# Mutational analysis of a minibinder against a PadR-domain regulator

The binder covered a largely helical, hydrophobic surface, edged with polar residues, on an Actinomycetes protein containing a PadR transcription regulator N-terminal domain. All structures and binding outcomes were computed, not measured.

Target sequence: MDVKTQQWLHGFLDFCLLGLIDAQRDYGRGLAERLARSGFGEIPGGTLYPALVRMERQGLIAASKEPSAAGPPRKYYETTAKGREAFHELVETWEQFKAAVEATVDGKAIPREAIARQATIRGGEATGREEAIRQDEPIGREGDWR

Starting binder sequence: SDVLESMKRILNFFEKHPEDLAKIEKYAEKVIRAIKNGESPEKIAKYYRKLFAYIKKVAKKHGLGDKDAKLFKQFFKFYIFLHVLLDSH

A model of the two together, with the target as the first chain:
Amino acid sequence: MDVKTQQWLHGFLDFCLLGLIDAQRDYGRGLAERLARSGFGEIPGGTLYPALVRMERQGLIAASKEPSAAGPPRKYYETTAKGREAFHELVETWEQFKAAVEATVDGKAIPREAIARQATIRGGEATGREEAIRQDEPIGREGDWR
Amino acid sequence: SDVLESMKRILNFFEKHPEDLAKIEKYAEKVIRAIKNGESPEKIAKYYRKLFAYIKKVAKKHGLGDKDAKLFKQFFKFYIFLHVLLDSH
């Protein structure tokens, strides 16, 4: 798998993590378990935690430590307003891609050789209804984004 | 599963056509930068039009139809949004 494909898959992972956190605040190990149940398999800490750090630095999620009488504090993550808005915009664009896939998948267009099958990632998707504005295509496509 | 498989199929297709991908990414980077810099909607639309025109040319070059061009356009639109919203540029 080349570097560009790997970078793309990590971006998709970040999108799914943002969605899981938006649905329910959680800590790192909890998020890893939810990703595994969603079909990602076991995600190494060396992949998961840098993604959380990156999103926190961008202001998409906020962390808090919750004290525990029985053990070390846990670092919980929750979405910020900025993170929720970003996730909603991504869901709109994702839904447009899914619709395009459904329109073309049955035997058309892209060569099917060497297709690796992987579990569908369902966690973290939300049904946002915010419009995406498209301001760039003369073909009359409806959309609002920003 | 179908959507994830389609994503991987598109990535595999462009792995086999690296010159096409490189030019698409160059157009996409202009859109990404224009959005991040807060450029006018008209300028962002112009950059999208150039990107989508090139994607349509690539689809035609490989004997692909309008539905495939739309699939590529939506894929790279999602790619742009990922980079604008989740990247540190």

The 89-residue binder initially laid helices 1 and 4 across target W8, F12, F15, L90, W94 and F97. Each mutant was made from the template, meaning the best design up to that point.

## 1. K67->M

In this binder, K67->M did not appreciably alter predicted binding. The helix 4 lysine had grazed target A103 and T104, whereas methionine met G107 in a shifted pose. The starting design remained the template.

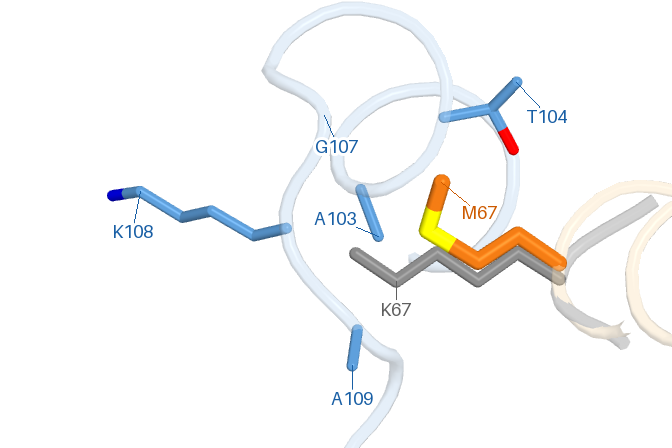
K67->M near target A103, T104 and G107, with the old side chain gray, the new one orange and target residues blue. Dashes in these pictures mark polar contacts in a single prediction; only those that persist from model to model count as bonds in the text.

## 2. D2->R

Judged against the template, D2->R conferred improved predicted binding. Aspartate in helix 1 had only brushed target V101; the longer, positive arginine formed a salt bridge with target D106, a plausible source of the gain. The mutation was kept.

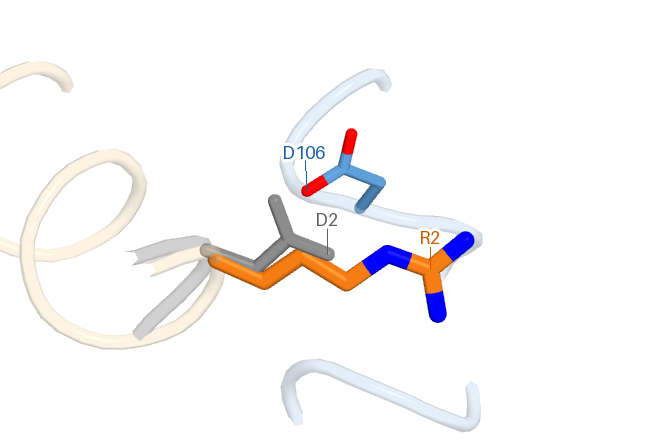
D2->R beside target D106.

## 3. L11->N

The result for L11->N was likely worse binding. The helix 1 leucine had rested against target W8, and the mutant could not be placed reliably. A small polar amide probably suited that aromatic ring poorly, and leucine stayed.

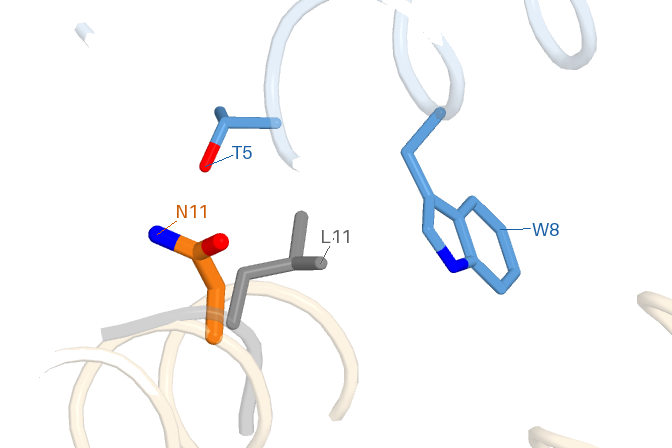
L11->N on the earlier pose, with target T5 and W8.

## 4. K70->E

The K70->E change was neutral for predicted binding and was not kept. Lysine in helix 4 had skimmed target A100, and glutamate made no lasting contact, suggesting that charge mattered little here.

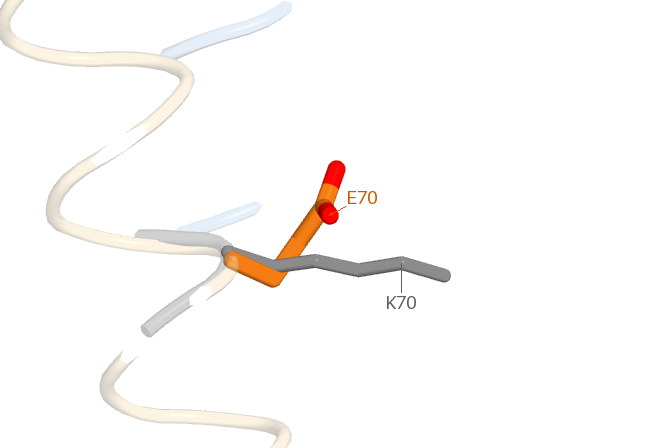
K70->E, with no target residue near enough to draw.

## 5. R2->A + L11->I + L64->F

In this binder, R2->A + L11->I + L64->F reduced predicted binding and was dropped. It removed the arginine paired with target D106, reshaped the side chain facing target W8 and enlarged a loop residue lacking stable target contacts. No dependable pose emerged, and the effects could not be separated.

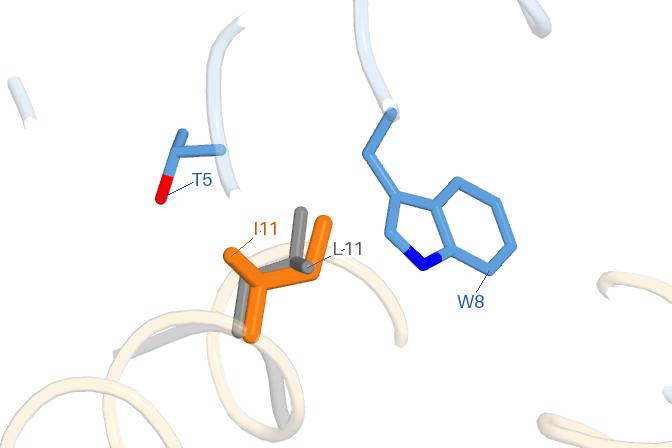
L11->I on the earlier pose, with target T5 and W8.

## 6. K8->W + F75->W + Y79->I

Relative to the template, K8->W + F75->W + Y79->I conferred diminished predicted binding. Binder K8 had lacked a stable partner, but in helix 4, F75 had contacted target W8 and F97, and Y79 target W8. Disturbing this aromatic cluster may explain why the mutant, which was discarded, had no reliable pose.

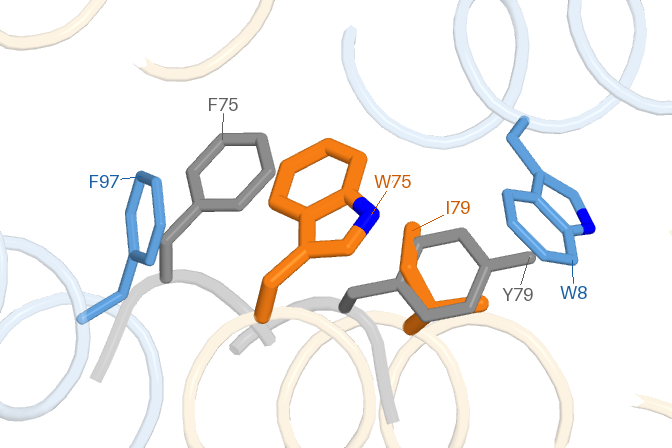
F75->W + Y79->I with target W8 and F97.

## 7. L71->F

For L71->F, the forecast was far worse binding. The helix 4 leucine had nestled among target F97, A100 and V101, and the mutant's placement was uncertain. A rigid ring was probably too bulky for that space, despite being hydrophobic. Leucine was retained.

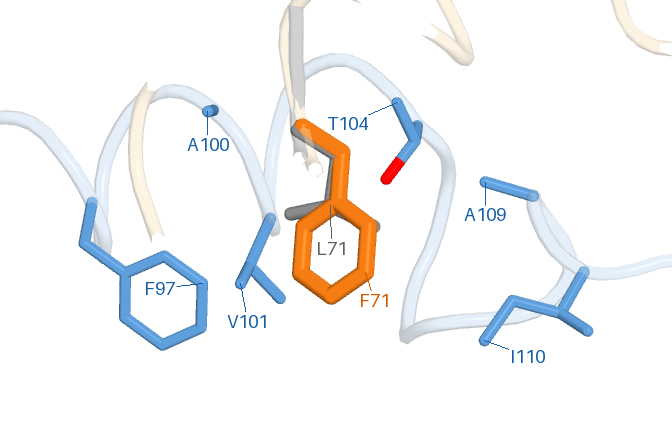
L71->F on the earlier pose, with target F97, A100 and V101.

## 8. L4->M + S6->V + L86->F

The L4->M + S6->V + L86->F change helped predicted binding and became the template. Binder positions 4 and 6 kept their respective partners, target F12 and V101. In the C-terminal loop, F86 lost leucine's backbone hydrogen bond to target Q58 but retained D14, F15 and L90 and added L18, M55 and L60. Binder L85 now bonded to Q58 instead. Fuller occupation of this hydrophobic pocket may have contributed, although no mutation was tested alone.

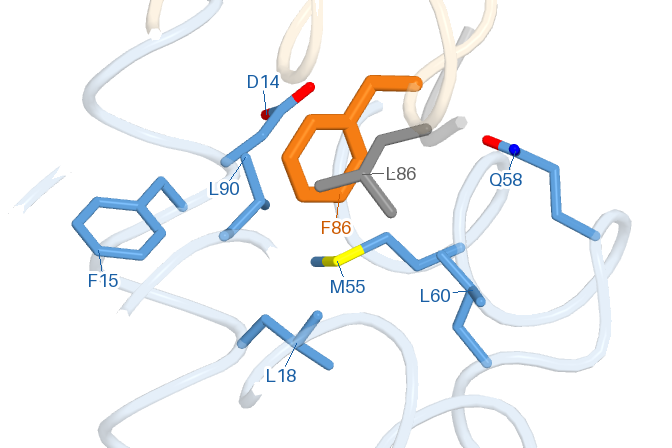
L86->F among target F15, L18, M55, L60 and L90.

## 9. K8->I + I10->M + R49->K

In this binder, K8->I + I10->M + R49->K sharply reduced predicted binding and was rejected. In helix 1, position 8 lost target Q118 and I121, while position 10 still met target F97. Position 49 in helix 3 stayed off the interface. Binder L82 also lost target L90, so no single cause was evident.

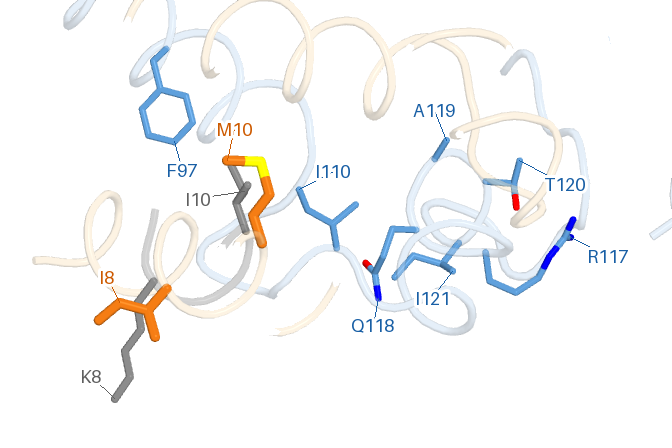
I10->M + K8->I with target F97, Q118 and I121.

## 10. E25->R + R49->A + Y79->Q

Against the template, E25->R + R49->A + Y79->Q conferred essentially no change in predicted binding. Position 25 in helix 2 traded a salt bridge with target K4 for one with target D2, plus a hydrogen bond to T5. Binder Q79 loosened the contact with target W8, and A49 remained uninvolved. Gains and losses may have cancelled; the template stood.

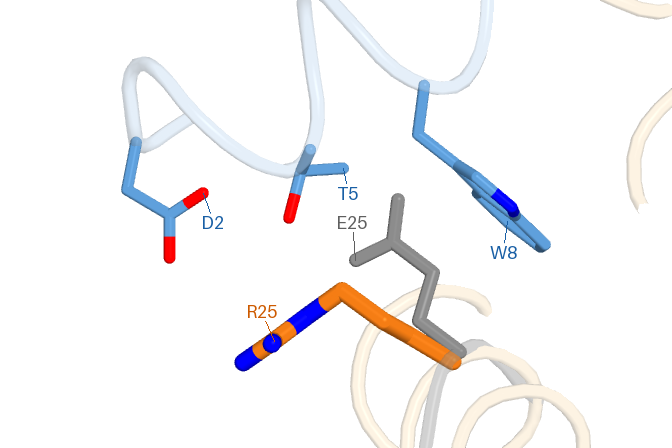
E25->R with target D2, T5 and W8.

## 11. L11->Q + K70->R + F75->D

The result for L11->Q + K70->R + F75->D was likely worse binding, in a different pose. Binder Q11 still met target W8 and position 70 remained unengaged, but D75 lost target W8 and F97. A carboxylate probably suited these rings poorly, though its effect was not isolated. None was kept.

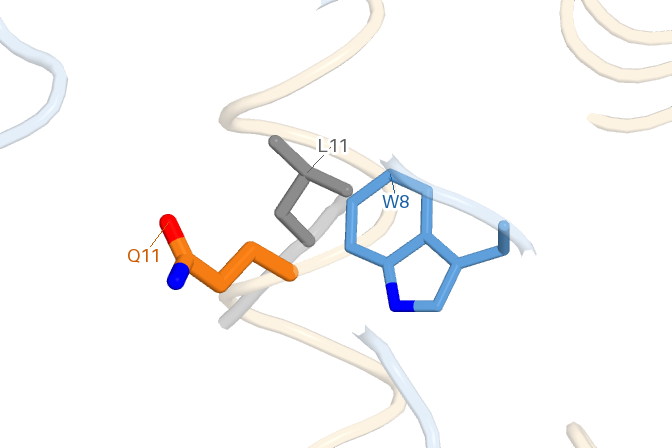
L11->Q beside target W8.

## 12. K8->G + K77->F + F81->Y

The K8->G + K77->F + F81->Y change badly hurt predicted binding and was discarded. Binder K8 had touched target Q118 and I121, K77 had hydrogen-bonded to target Q96, and F81 had met target T93. Glycine can destabilize helices and a phenyl ring cannot replace lysine's hydrogen bond, but without a trustworthy pose both explanations remained tentative.

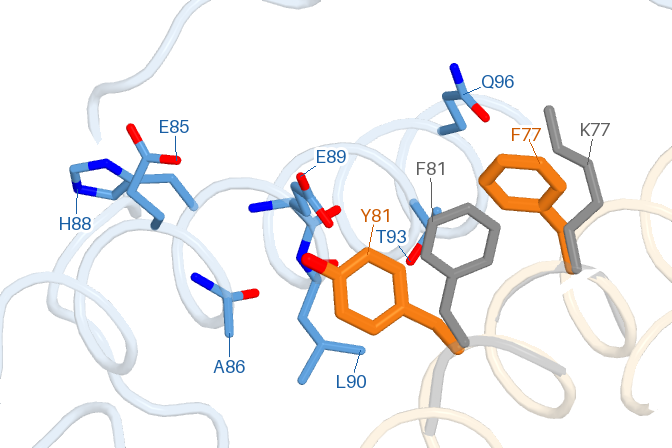
F81->Y + K77->F on the earlier pose, with target E89, T93 and Q96.

## 13. H83->E

In this binder, H83->E reduced predicted binding, so histidine stayed. Neither residue at this helix 4 position held a stable target contact. Binder D87, however, lost its contact and backbone hydrogen bond with target Q58, suggesting an indirect effect.

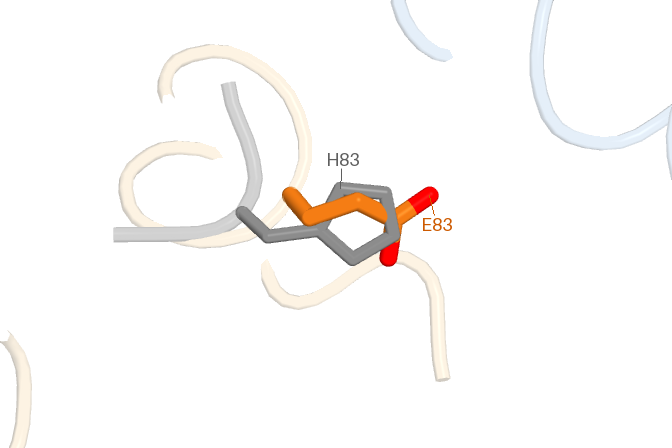
H83->E, with no target residue near enough to draw.

## 14. V3->P

Compared with the template, V3->P conferred diminished predicted binding and was dropped. Valine had lain against target W94, F97 and K98; proline lost F97. Its constrained ring may have repositioned the start of helix 1.

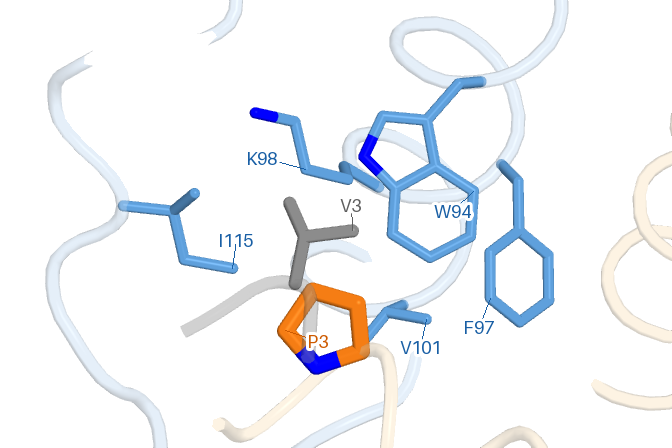
V3->P with target W94, F97 and K98.

## 15. L85->Y

For L85->Y, the forecast was far better binding, and it became the template. At the end of helix 4, tyrosine kept target A86, L90 and the backbone hydrogen bond to Q58, gave up L60, and gained contact and a hydrogen bond with E89. A ring with a polar tip appeared to suit this border between hydrophobic and charged surface. Binder V3, M7 and F81 also gained contacts as the pose shifted.

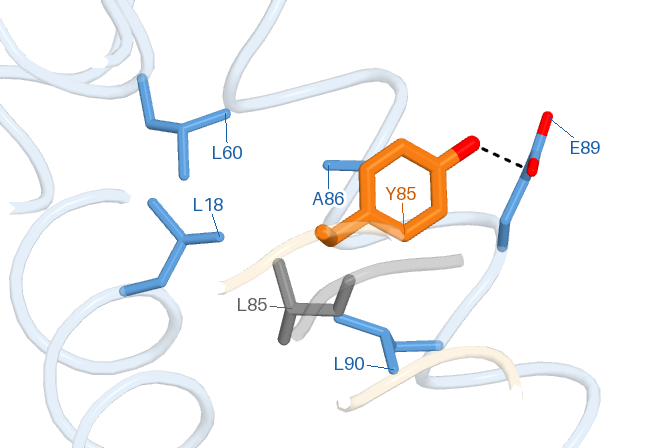
L85->Y with target A86, E89 and L90.

## 16. I35->K

The I35->K change severely hurt predicted binding and was rejected. Neither residue at this helix 2 position engaged the target, yet binder I10 lost target F97, and L71 lost F97 and A100. The new charge may have disturbed the binder's own packing.

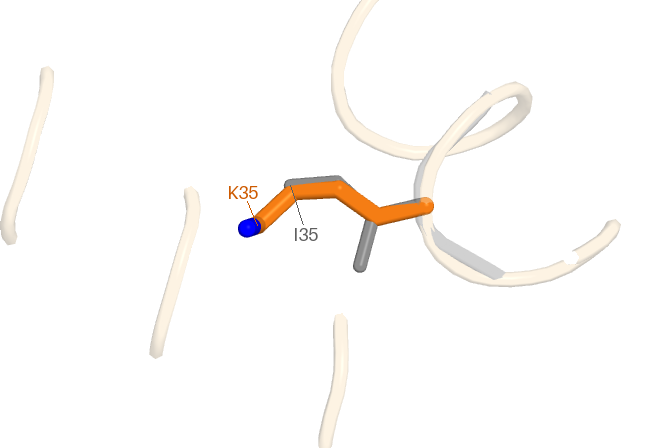
I35->K, with no target residue near enough to draw.

## 17. Y85->F

In this binder, Y85->F reduced predicted binding. Phenylalanine retained target A86 and L90 but lost E89 and the backbone bond to Q58, while binder I10 and L71 slipped off target F97. The hydroxyl therefore seemed to help set the pose, and tyrosine stayed.

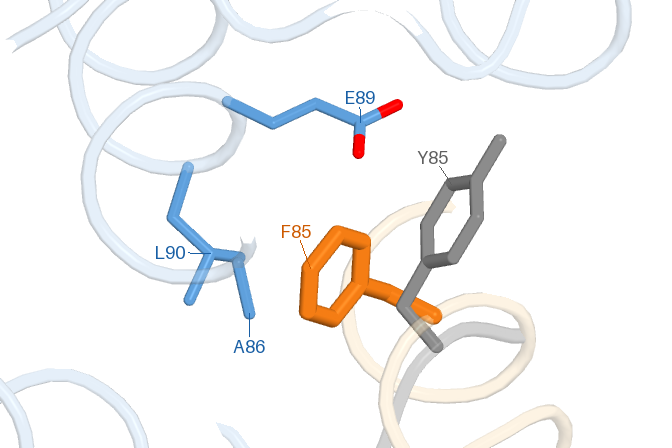
Y85->F with target A86, E89 and L90.

## 18. E15->D + K70->N + F81->N

Judged against the template, E15->D + K70->N + F81->N conferred improved predicted binding and was adopted. Binder position 15 remained unengaged, and N70 only grazed target A100. In helix 4, F81 had leaned on target E89, L90 and T93; asparagine kept L90 and hydrogen-bonded to T93 and the E89 backbone. These bonds may have helped, but were not tested separately. Binder Y85 lost its hydrogen bond to E89, which was thus apparently dispensable here.

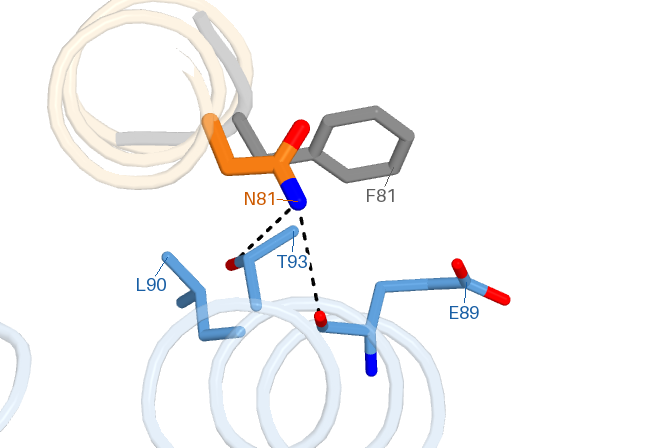
F81->N with target E89, L90 and T93.

## 19. I10->V + F13->M + L71->V

The result for I10->V + F13->M + L71->V was likely worse binding, and the template stood. Binder V10 still reached target F97, but M13 in helix 1 lost target W145, and V71 lost both. Binder N81 also lost its bond to the target E89 backbone. Together, the smaller side chains probably underfilled the interface.

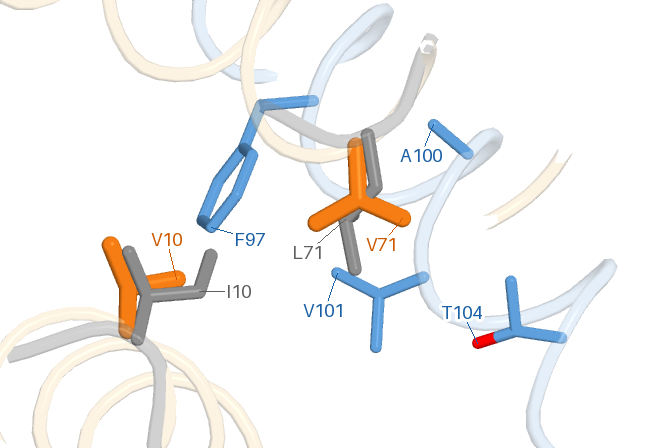
L71->V + I10->V with target F97, A100 and V101.

## Best design and target preferences

Mutant 18 was the best design, with far better predicted binding than the start. It carried D2->R + L4->M + S6->V + E15->D + K70->N + F81->N + L85->Y + L86->F.

Final binder sequence: SRVMEVMKRILNFFDKHPEDLAKIEKYAEKVIRAIKNGESPEKIAKYYRKLFAYIKKVAKKHGLGDKDANLFKQFFKFYINLHVYFDSH

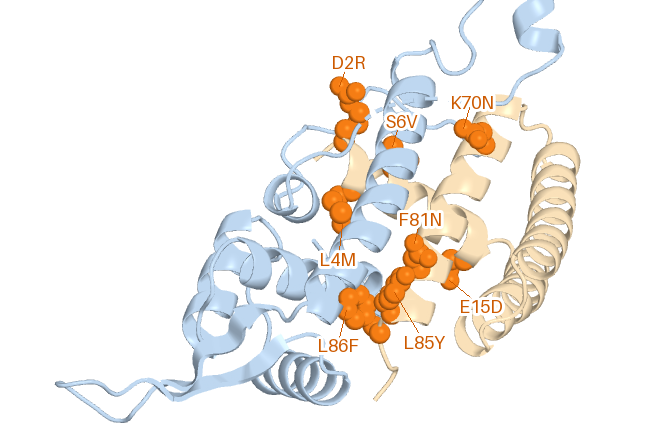
The final complex, with the target pale blue, the binder pale orange and side chains differing from the start as orange spheres.

The predictions favored a hydrophobic binder face, with aliphatic V3, M7, I10, L11 and L71 and aromatic F75 and F78 covering target W8, F12, W94 and F97. They preferred tyrosine at binder position 85 and arginine at 2, although that arginine finally lay against target V105 without its salt bridge. Within combined mutations, they also favored phenylalanine at 86, in the pocket around target L18 and M55, and hydrogen-bonding asparagine at 81.

Binder positions 67 and 70 tolerated change. The predictions argued against proline at 3, asparagine at 11, phenylalanine at 71 or 85, and lysine at 35 or glutamate at 83, even though those last two made no stable target contact.